# Fitting a minibinder to a ubiquitin-like domain

The binder covers a patch of strands, with adjoining loops and helical turns, where nonpolar side chains lie among positively charged ones. This surface belongs to the target, a ubiquitin-like domain-containing protein from flowering plants (Mesangiospermae).

Target sequence: MATTTTATGSSSSDQTTENASSSLTEEELTLTVKWSGKEYTVRVCGDDSVGELKRRICELTNVLPKRQKLLYPKVGPKLSDESLLLSAIPLKSSLKMTMVG

The starting design is a 93-residue minibinder that meets it mainly through helices 1 and 3.

Starting sequence: SSEAEIRAGRDYFRSFLDYVIKKTLERARAAGVSVDVDLLRRERDWSVRLALRALRKYANDDEALRRAVLGIADNFINFADRQLSDAIRAALN

In silico complex, binder last:
Amino acid sequence: MATTTTATGSSSSDQTTENASSSLTEEELTLTVKWSGKEYTVRVCGDDSVGELKRRICELTNVLPKRQKLLYPKVGPKLSDESLLLSAIPLKSSLKMTMVG
Amino acid sequence: SSEAEIRAGRDYFRSFLDYVIKKTLERARAAGVSVDVDLLRRERDWSVRLALRALRKYANDDEALRRAVLGIADNFINFADRQLSDAIRAALN
């Protein structure tokens, strides 16, 4: 009975290789960030943190994550918490936000 | 949206514009010029009033809210940029 070498959904600690989240947390989001009169397309997944979002913005803009201030109505304060996962924020793909930094 | 959510949105928007003012003052200092801080704060307060109206008017229309609030922010950013560029130009005379 070799069994279940598929680790998906298994609660055994020995089968952590397929502890990937649901498809929602792996779904790619494409965000648009306006900064200094230009728009940047940033790709993230729901299991990325806000900190990871800011690091990817930094790769495109050279603005350090700690200097980034992001505005997206109704979710802006949550974008200040760099440990928060993007899946916990009601962002929609292709939505626009404004950055100062 | 509750009144608490609307006030939180207004307060966050104000803090966003305060950060724009902070960056503008940093750039003015780096350029060796001064900008009128009271003018920036008055325009900020006007912009916050406009954002509050949008938060109430479009409480149930996220796309209209986004367009209005981001437009108000963009206008303030452009206003601050003009104050800085005018100060730099004046200092060259």
């Amino acid at each position: 009975m070799a069994t279940t070498t598929t680790a998906t959904g298994s609660s055994s600690s020995d089968q952590t290789t397929e502890n990937a989240s649901s498809s929602l947390t792996e779904e790619e989001l494409t965000l648009t960030v306006k900064w200094s009169g230009k728009e940047y397309t940033v790709r993230v997944c729901g299991d990325d943190s806000v900190g990871e979002l800011k690091r990817r913005i930094c790769e495109l803009t050279n603005v350090l994550p700690k200097r980034q201030k992001l505005l997206y109505p109704k979710v802006g304060p949550k974008l200040s918490d760099e440990s928060l996962l993007l899946s916990a924020i009601p962002l929609k793909s292709s939505l626009k936000m404004t950055m100062v930094g | 949206s509750s009144e608490a959510e609307i006030r939180a949105g207004r307060d966050y928007f104000r803090s966003f514009l305060d950060y724009v003012i902070k960056k503008t003052l940093e750039r003015a200092r780096a350029a060796g010029v001064s900008v009128d801080v009271d003018l920036l704060r008055r325009e900020r307060d006007w912009s916050v009033r406009l954002a509050l109206r949008a938060l109430r008017k479009y409480a149930n229309d996220d796309e209209a809210l986004r367009r209005a609030v981001l437009g108000i922010a963009d206008n303030f950013i452009n206003f601050a940029d003009r104050q800085l560029s005018d100060a730099i130009r004046a200092a060259l005379n």

All structures and binding changes here come from a model's predictions, not from measurements. Each design is built from and compared with the best so far, called the reference.

## 1. F16S

Problem: Binder F16, in helix 1, lies against target K69, L70, L71, T98 and V100. Is F16S likely to gain or lose affinity?

Solution: It is predicted to lose a great deal. The model cannot place the binder reliably, probably because a small, polar serine leaves bare the broad patch that the ring covers.

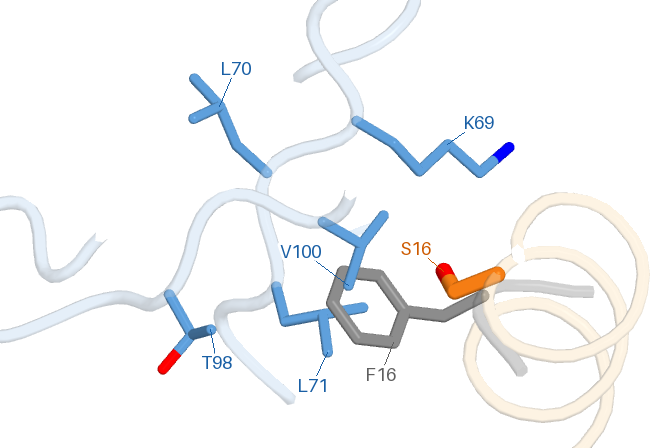
F16S, with the old side chain gray, the new one orange, and target K69, L70, L71, T98 and V100 blue. The close-ups each come from a single predicted structure, whose polar contacts are dashed; only those that persist from model to model count as bonds in the text.

## 2. F13R

Problem: Binder F13, a turn earlier, touches target L71. What is the expected effect of F13R on binding?

Solution: Binding is expected to diminish sharply, and no dependable complex emerges. A charged arginine is presumably a poor partner for leucine, especially on an already positive surface.

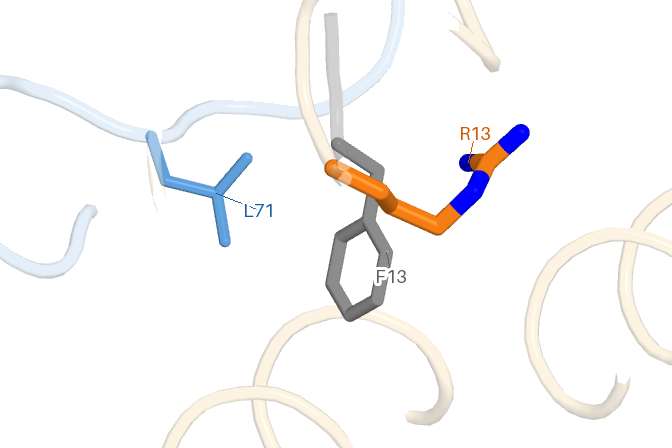
F13R laid onto the reference pose, beside target L71.

## 3. I77W

Problem: Binder I77, in helix 3, only grazes target T98 and V100. Does I77W improve the fit at the interface?

Solution: No, predicted binding worsens greatly. The binder's placement becomes uncertain, perhaps because tryptophan is too bulky here. Light contact need not mean spare room.

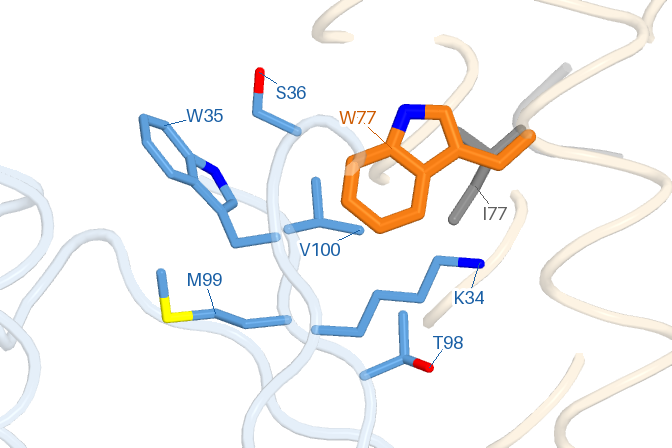
I77W near target K34, T98 and V100.

## 4. R66H

Problem: Binder R66, in helix 3, rests against target Y72. Is the binder improved by R66H?

Solution: It appears so, by a wide predicted margin, and this design becomes the reference. H66 keeps target Y72, adds P73 and L95, and hydrogen-bonds to the K96 backbone. Elsewhere, binder Y19 settles against target R67, and binder D62 gains a salt bridge to target K92. The compact ring seems to suit these target loops better than a long, flexible arginine.

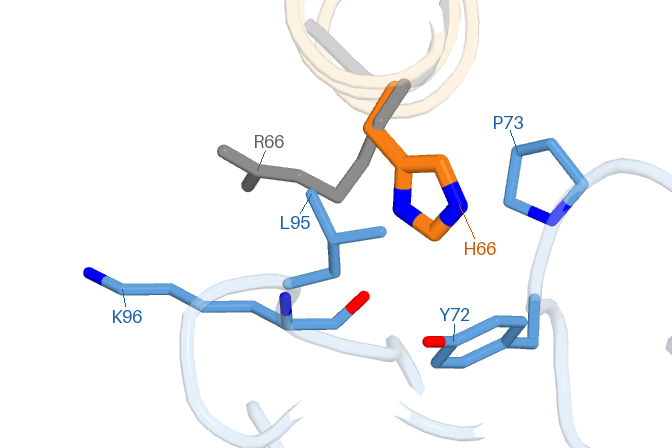
R66H among target Y72, P73, L95 and K96.

## 5. Y19D

Problem: Binder Y19, in helix 1, touches target R67, K69 and V100 and hydrogen-bonds to the R67 backbone. Does Y19D make a weaker binder?

Solution: Not weaker, just about equivalent in the prediction, so the reference stands. D19 gives up target R67, still touches K69 and V100, and forms a salt bridge with K69. The charge pair plausibly offsets the lost contacts.

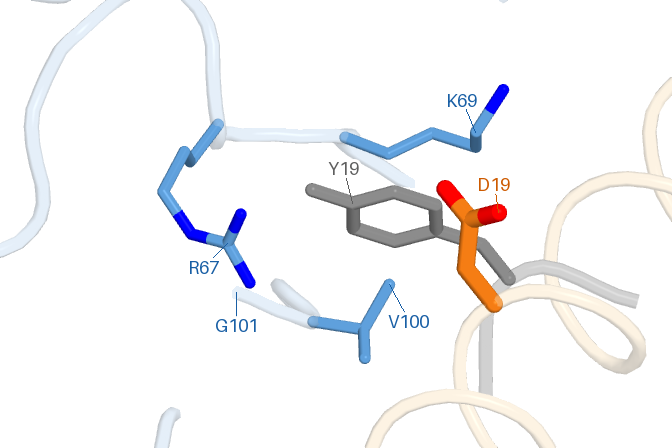
Y19D beside target R67, K69, V100 and G101.

## 6. G9A

Problem: Binder G9, in helix 1, makes no consistent contact with the target. Does G9A improve affinity?

Solution: No, computed affinity is steady, and glycine stays. The added methyl group just brushes target K74, apparently too lightly to matter.

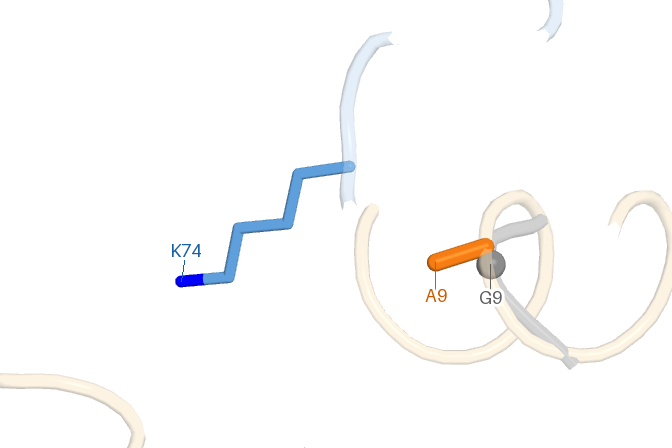
G9A near target K74.

## 7. Y12F and F16Y

Problem: Binder Y12, in helix 1, contacts target K69, L70, L71, G76 and P77, hydrogen-bonding to the L70 and G76 backbones. Binder F16 covers target K69 to L71 and T98 to V100. Is Y12F with F16Y likely to gain or lose affinity?

Solution: A large loss is predicted, with no trustworthy bound arrangement. One substitution removes a hydrogen-bonding hydroxyl, and the other pushes one into a largely nonpolar contact. Either could be responsible.

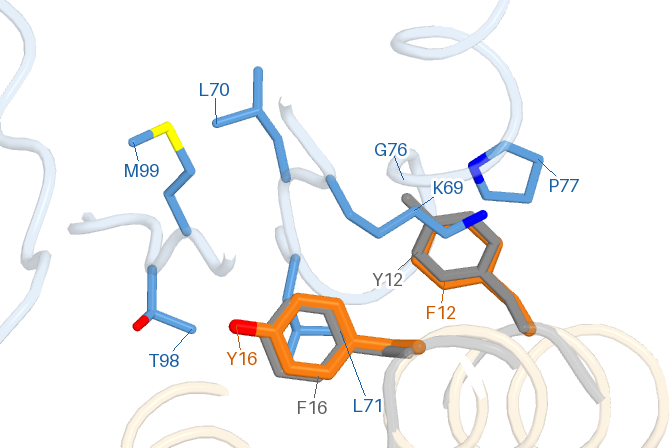
Y12F and F16Y with target K69, L70, L71, G76, P77, T98 and M99.

## 8. Y19D and K57R

Problem: Binder Y19 lies against target R67, K69 and V100, while binder K57, in helix 2, has no regular target partner. What should we expect from Y19D with K57R?

Solution: The pair is expected to enhance binding, and both substitutions enter the reference. D19 again trades target R67 for a salt bridge to K69, and R57 stays clear of the interface. Since Y19D alone changes little, K57R seems to contribute, by itself or in combination, but the contacts do not show how.

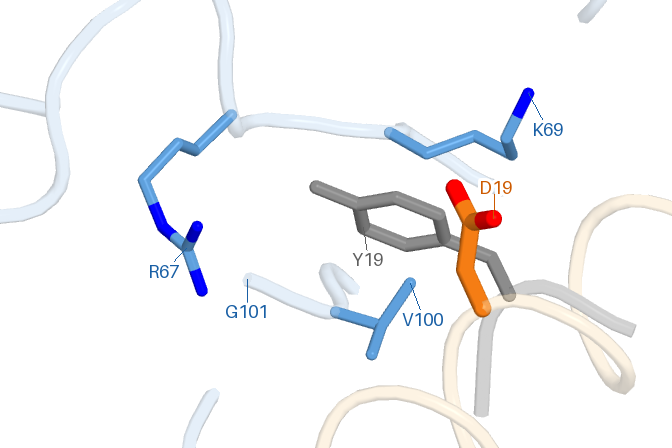
Y19D with target R67, K69, V100 and G101.

## 9. Y12I and L70W

Problem: Binder Y12 bridges the backbones of target L70 and G76. The binder's own L70, in helix 3, touches target L71, P73, K96 and M97. Do Y12I and L70W improve complementarity?

Solution: No, modelled binding is far worse. I12 retains only target P77, with no backbone hydrogen bonds. W70 keeps target K96 but leaves the rest, meeting K34 and hydrogen-bonding to T98. Binder K23 replaces D19 against target V100, and binder L65 loses target P73. Both substitutions give up contact with target L71, so both may do harm.

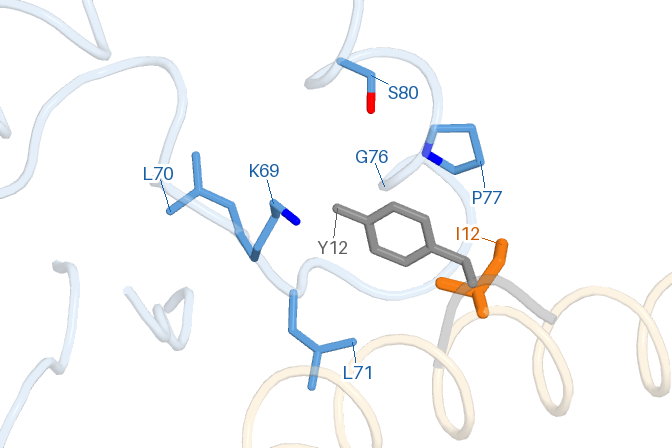
Y12I near target K69, L70, L71, G76 and P77.

## 10. L70F and D74E

Problem: Binder L70 sits against target L71, P73, K96 and M97, and binder D74, a turn along helix 3, forms a salt bridge with target K34. Is the binder improved by L70F with D74E?

Solution: It appears not; predicted binding worsens. E74 preserves the bridge and also leans on target K34, but F70 holds only target K96. A rigid ring fitting less well than leucine is a reasonable guess, though the two substitutions are not separated.

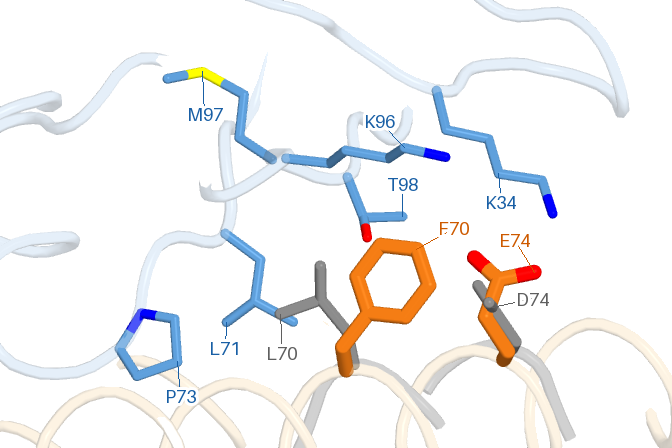
L70F and D74E with target K34, L71, P73, K96 and M97.

## 11. Y12L

Problem: Binder Y12 spans target K69 to L71, G76 and P77, with hydrogen bonds to the backbone. Does Y12L weaken the binder?

Solution: Yes, it is predicted to be much weaker. L12 reaches only target P77. Binder S15 loses its hydrogen bond to target K69, and binder D19 and L65 lose target V100 and P73, respectively. New contacts from binder K23 to target V100 and binder E63 to target L95 do not compensate. Being nonpolar seems insufficient here without tyrosine's reach and hydroxyl.

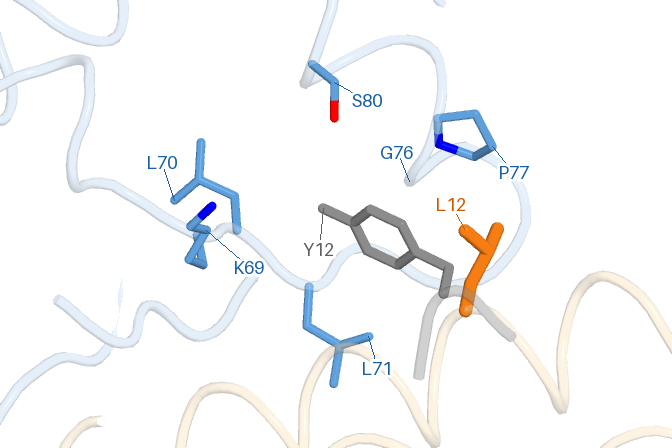
Y12L near target K69, L70, L71, G76 and P77.

## 12. H66F

Problem: Binder H66 touches target Y72, P73 and L95 and hydrogen-bonds to the K96 backbone. Does H66F improve affinity?

Solution: No, computed affinity drops. F66 lies against the same side chains but cannot make the hydrogen bond. The original arginine lacks that bond too, which suggests it is part of histidine's advantage.

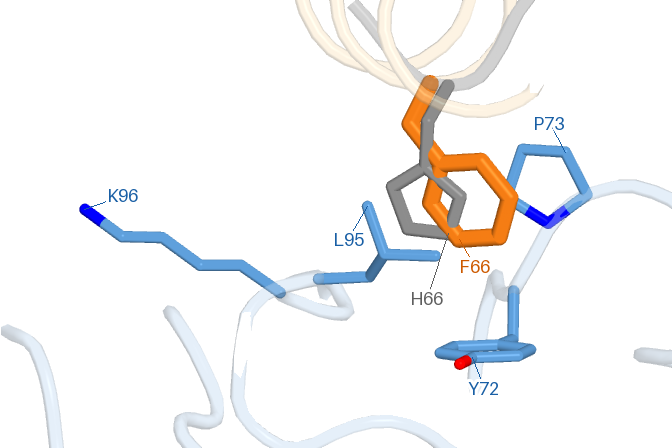
H66F among target Y72, P73, L95 and K96.

## 13. Y12K

Problem: The ring of binder Y12 meets target L71 and P77, among others, while its hydroxyl engages the target backbone. Is Y12K likely to gain or lose affinity?

Solution: The prediction is a heavy loss, and the model finds no convincing way to seat the binder. Lysine has length but no ring, and nearby target lysines may repel it. As with leucine, tyrosine's combination of shape and hydrogen bonding is probably what is missing.

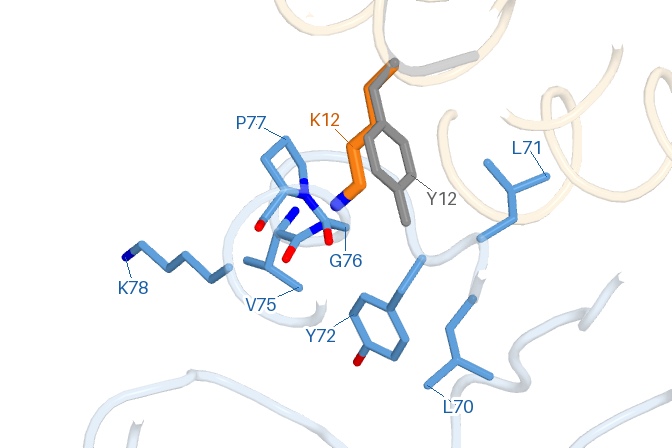
Y12K laid onto the reference pose, near target L70, L71, G76, P77 and K78.

## 14. W46R

Problem: Binder W46, in helix 2, has no lasting contact with the target. What effect on binding should W46R have?

Solution: It is expected to enhance binding, and this design becomes the reference. R46 has no steady target partner either, so the contacts leave the gain unexplained.

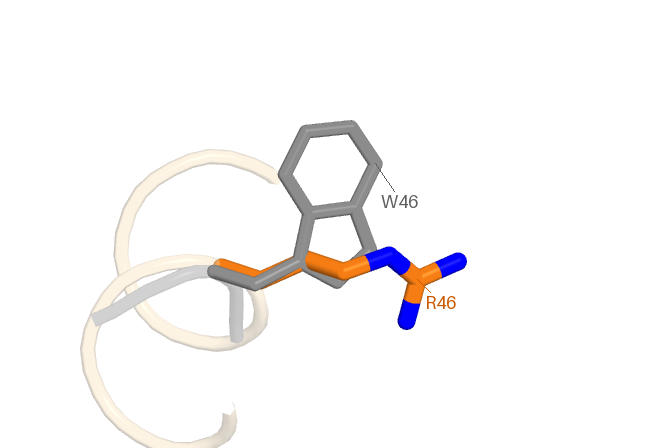
W46R, with no target residue near enough to be drawn.

## 15. A59R and D74E

Problem: Binder A59, in a loop, makes a backbone hydrogen bond to target K74, and binder D74 pairs with target K34. Do A59R and D74E make the surfaces fit better?

Solution: No, modelled binding is essentially unchanged, and neither is kept. Both interactions persist, presumably because a backbone bond asks little of the side chain and glutamate retains the negative charge. This tolerance points toward L70F as the trouble in design 10, without proving it.

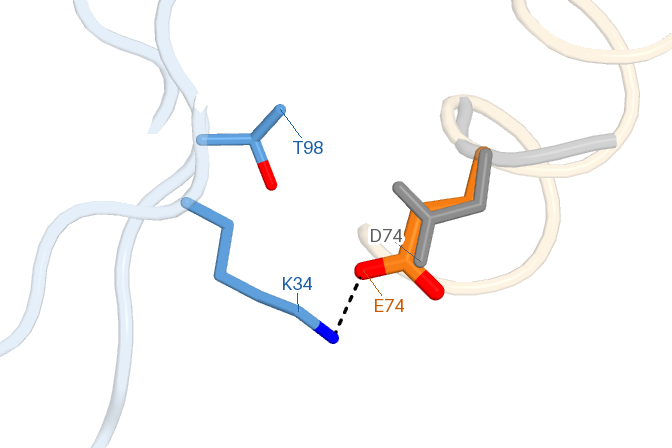
D74E beside target K34 and T98.

## 16. D19Y and V69Y

Problem: Binder D19 pairs with target K69 and touches V100, while binder V69, in helix 3, meets target L71 and P73. Is the binder improved by D19Y with V69Y?

Solution: It appears not; binding is predicted to worsen, so the reference holds. Y19 regains target R67 at the cost of the K69 salt bridge, Y69 finds no new partners, and binder E26 loses its bridge to target R67. Tyrosine and aspartate are about equal at position 19 in design 5, so extra bulk at binder position 69 is a suspect, though it is never tested alone.

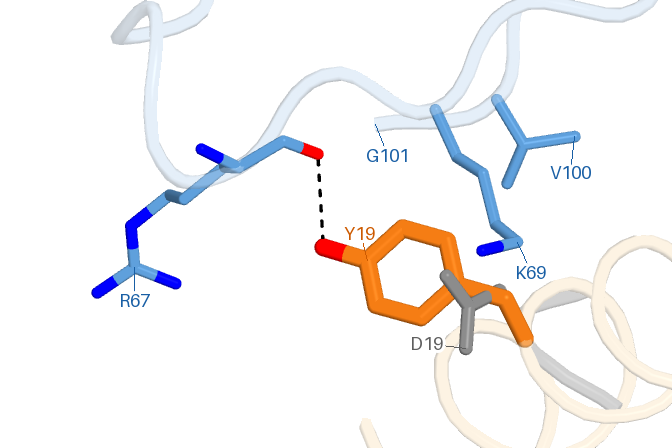
D19Y beside target R67, K69, V100 and G101.

## What the target asks of a binder

The best is design 14, which carries Y19D, W46R, K57R and R66H. It is predicted to bind far better than the start, and its interface is modelled with confidence.

Final sequence: SSEAEIRAGRDYFRSFLDDVIKKTLERARAAGVSVDVDLLRRERDRSVRLALRALRRYANDDEALHRAVLGIADNFINFADRQLSDAIRAALN

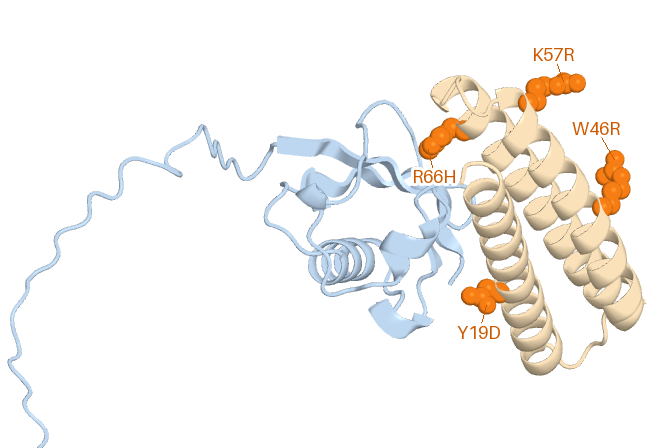
The final complex, with the target pale blue, the binder pale orange and the side chains that differ from the start as orange spheres.

In binder helix 1, the predictions favor an aromatic core: F13 and F16 over the patch around target L71, and Y12 reaching the backbones of target L70 and G76. Binder position 19 accepts either tyrosine or aspartate.

In helix 3, they favor histidine at 66, which offers both a ring and a hydrogen bond to the target backbone, and modest nonpolar side chains at 69 and 70. Around this core, the binder's acidic D19, E26, D62 and D74 meet the target's positive charges. Arginines at binder positions 46 and 57 accompany predicted gains that direct contacts do not explain.

The predictions argue against replacing the core aromatics, particularly with small or positively charged residues, and against bulky rings at binder position 77 and probably at 69 and 70.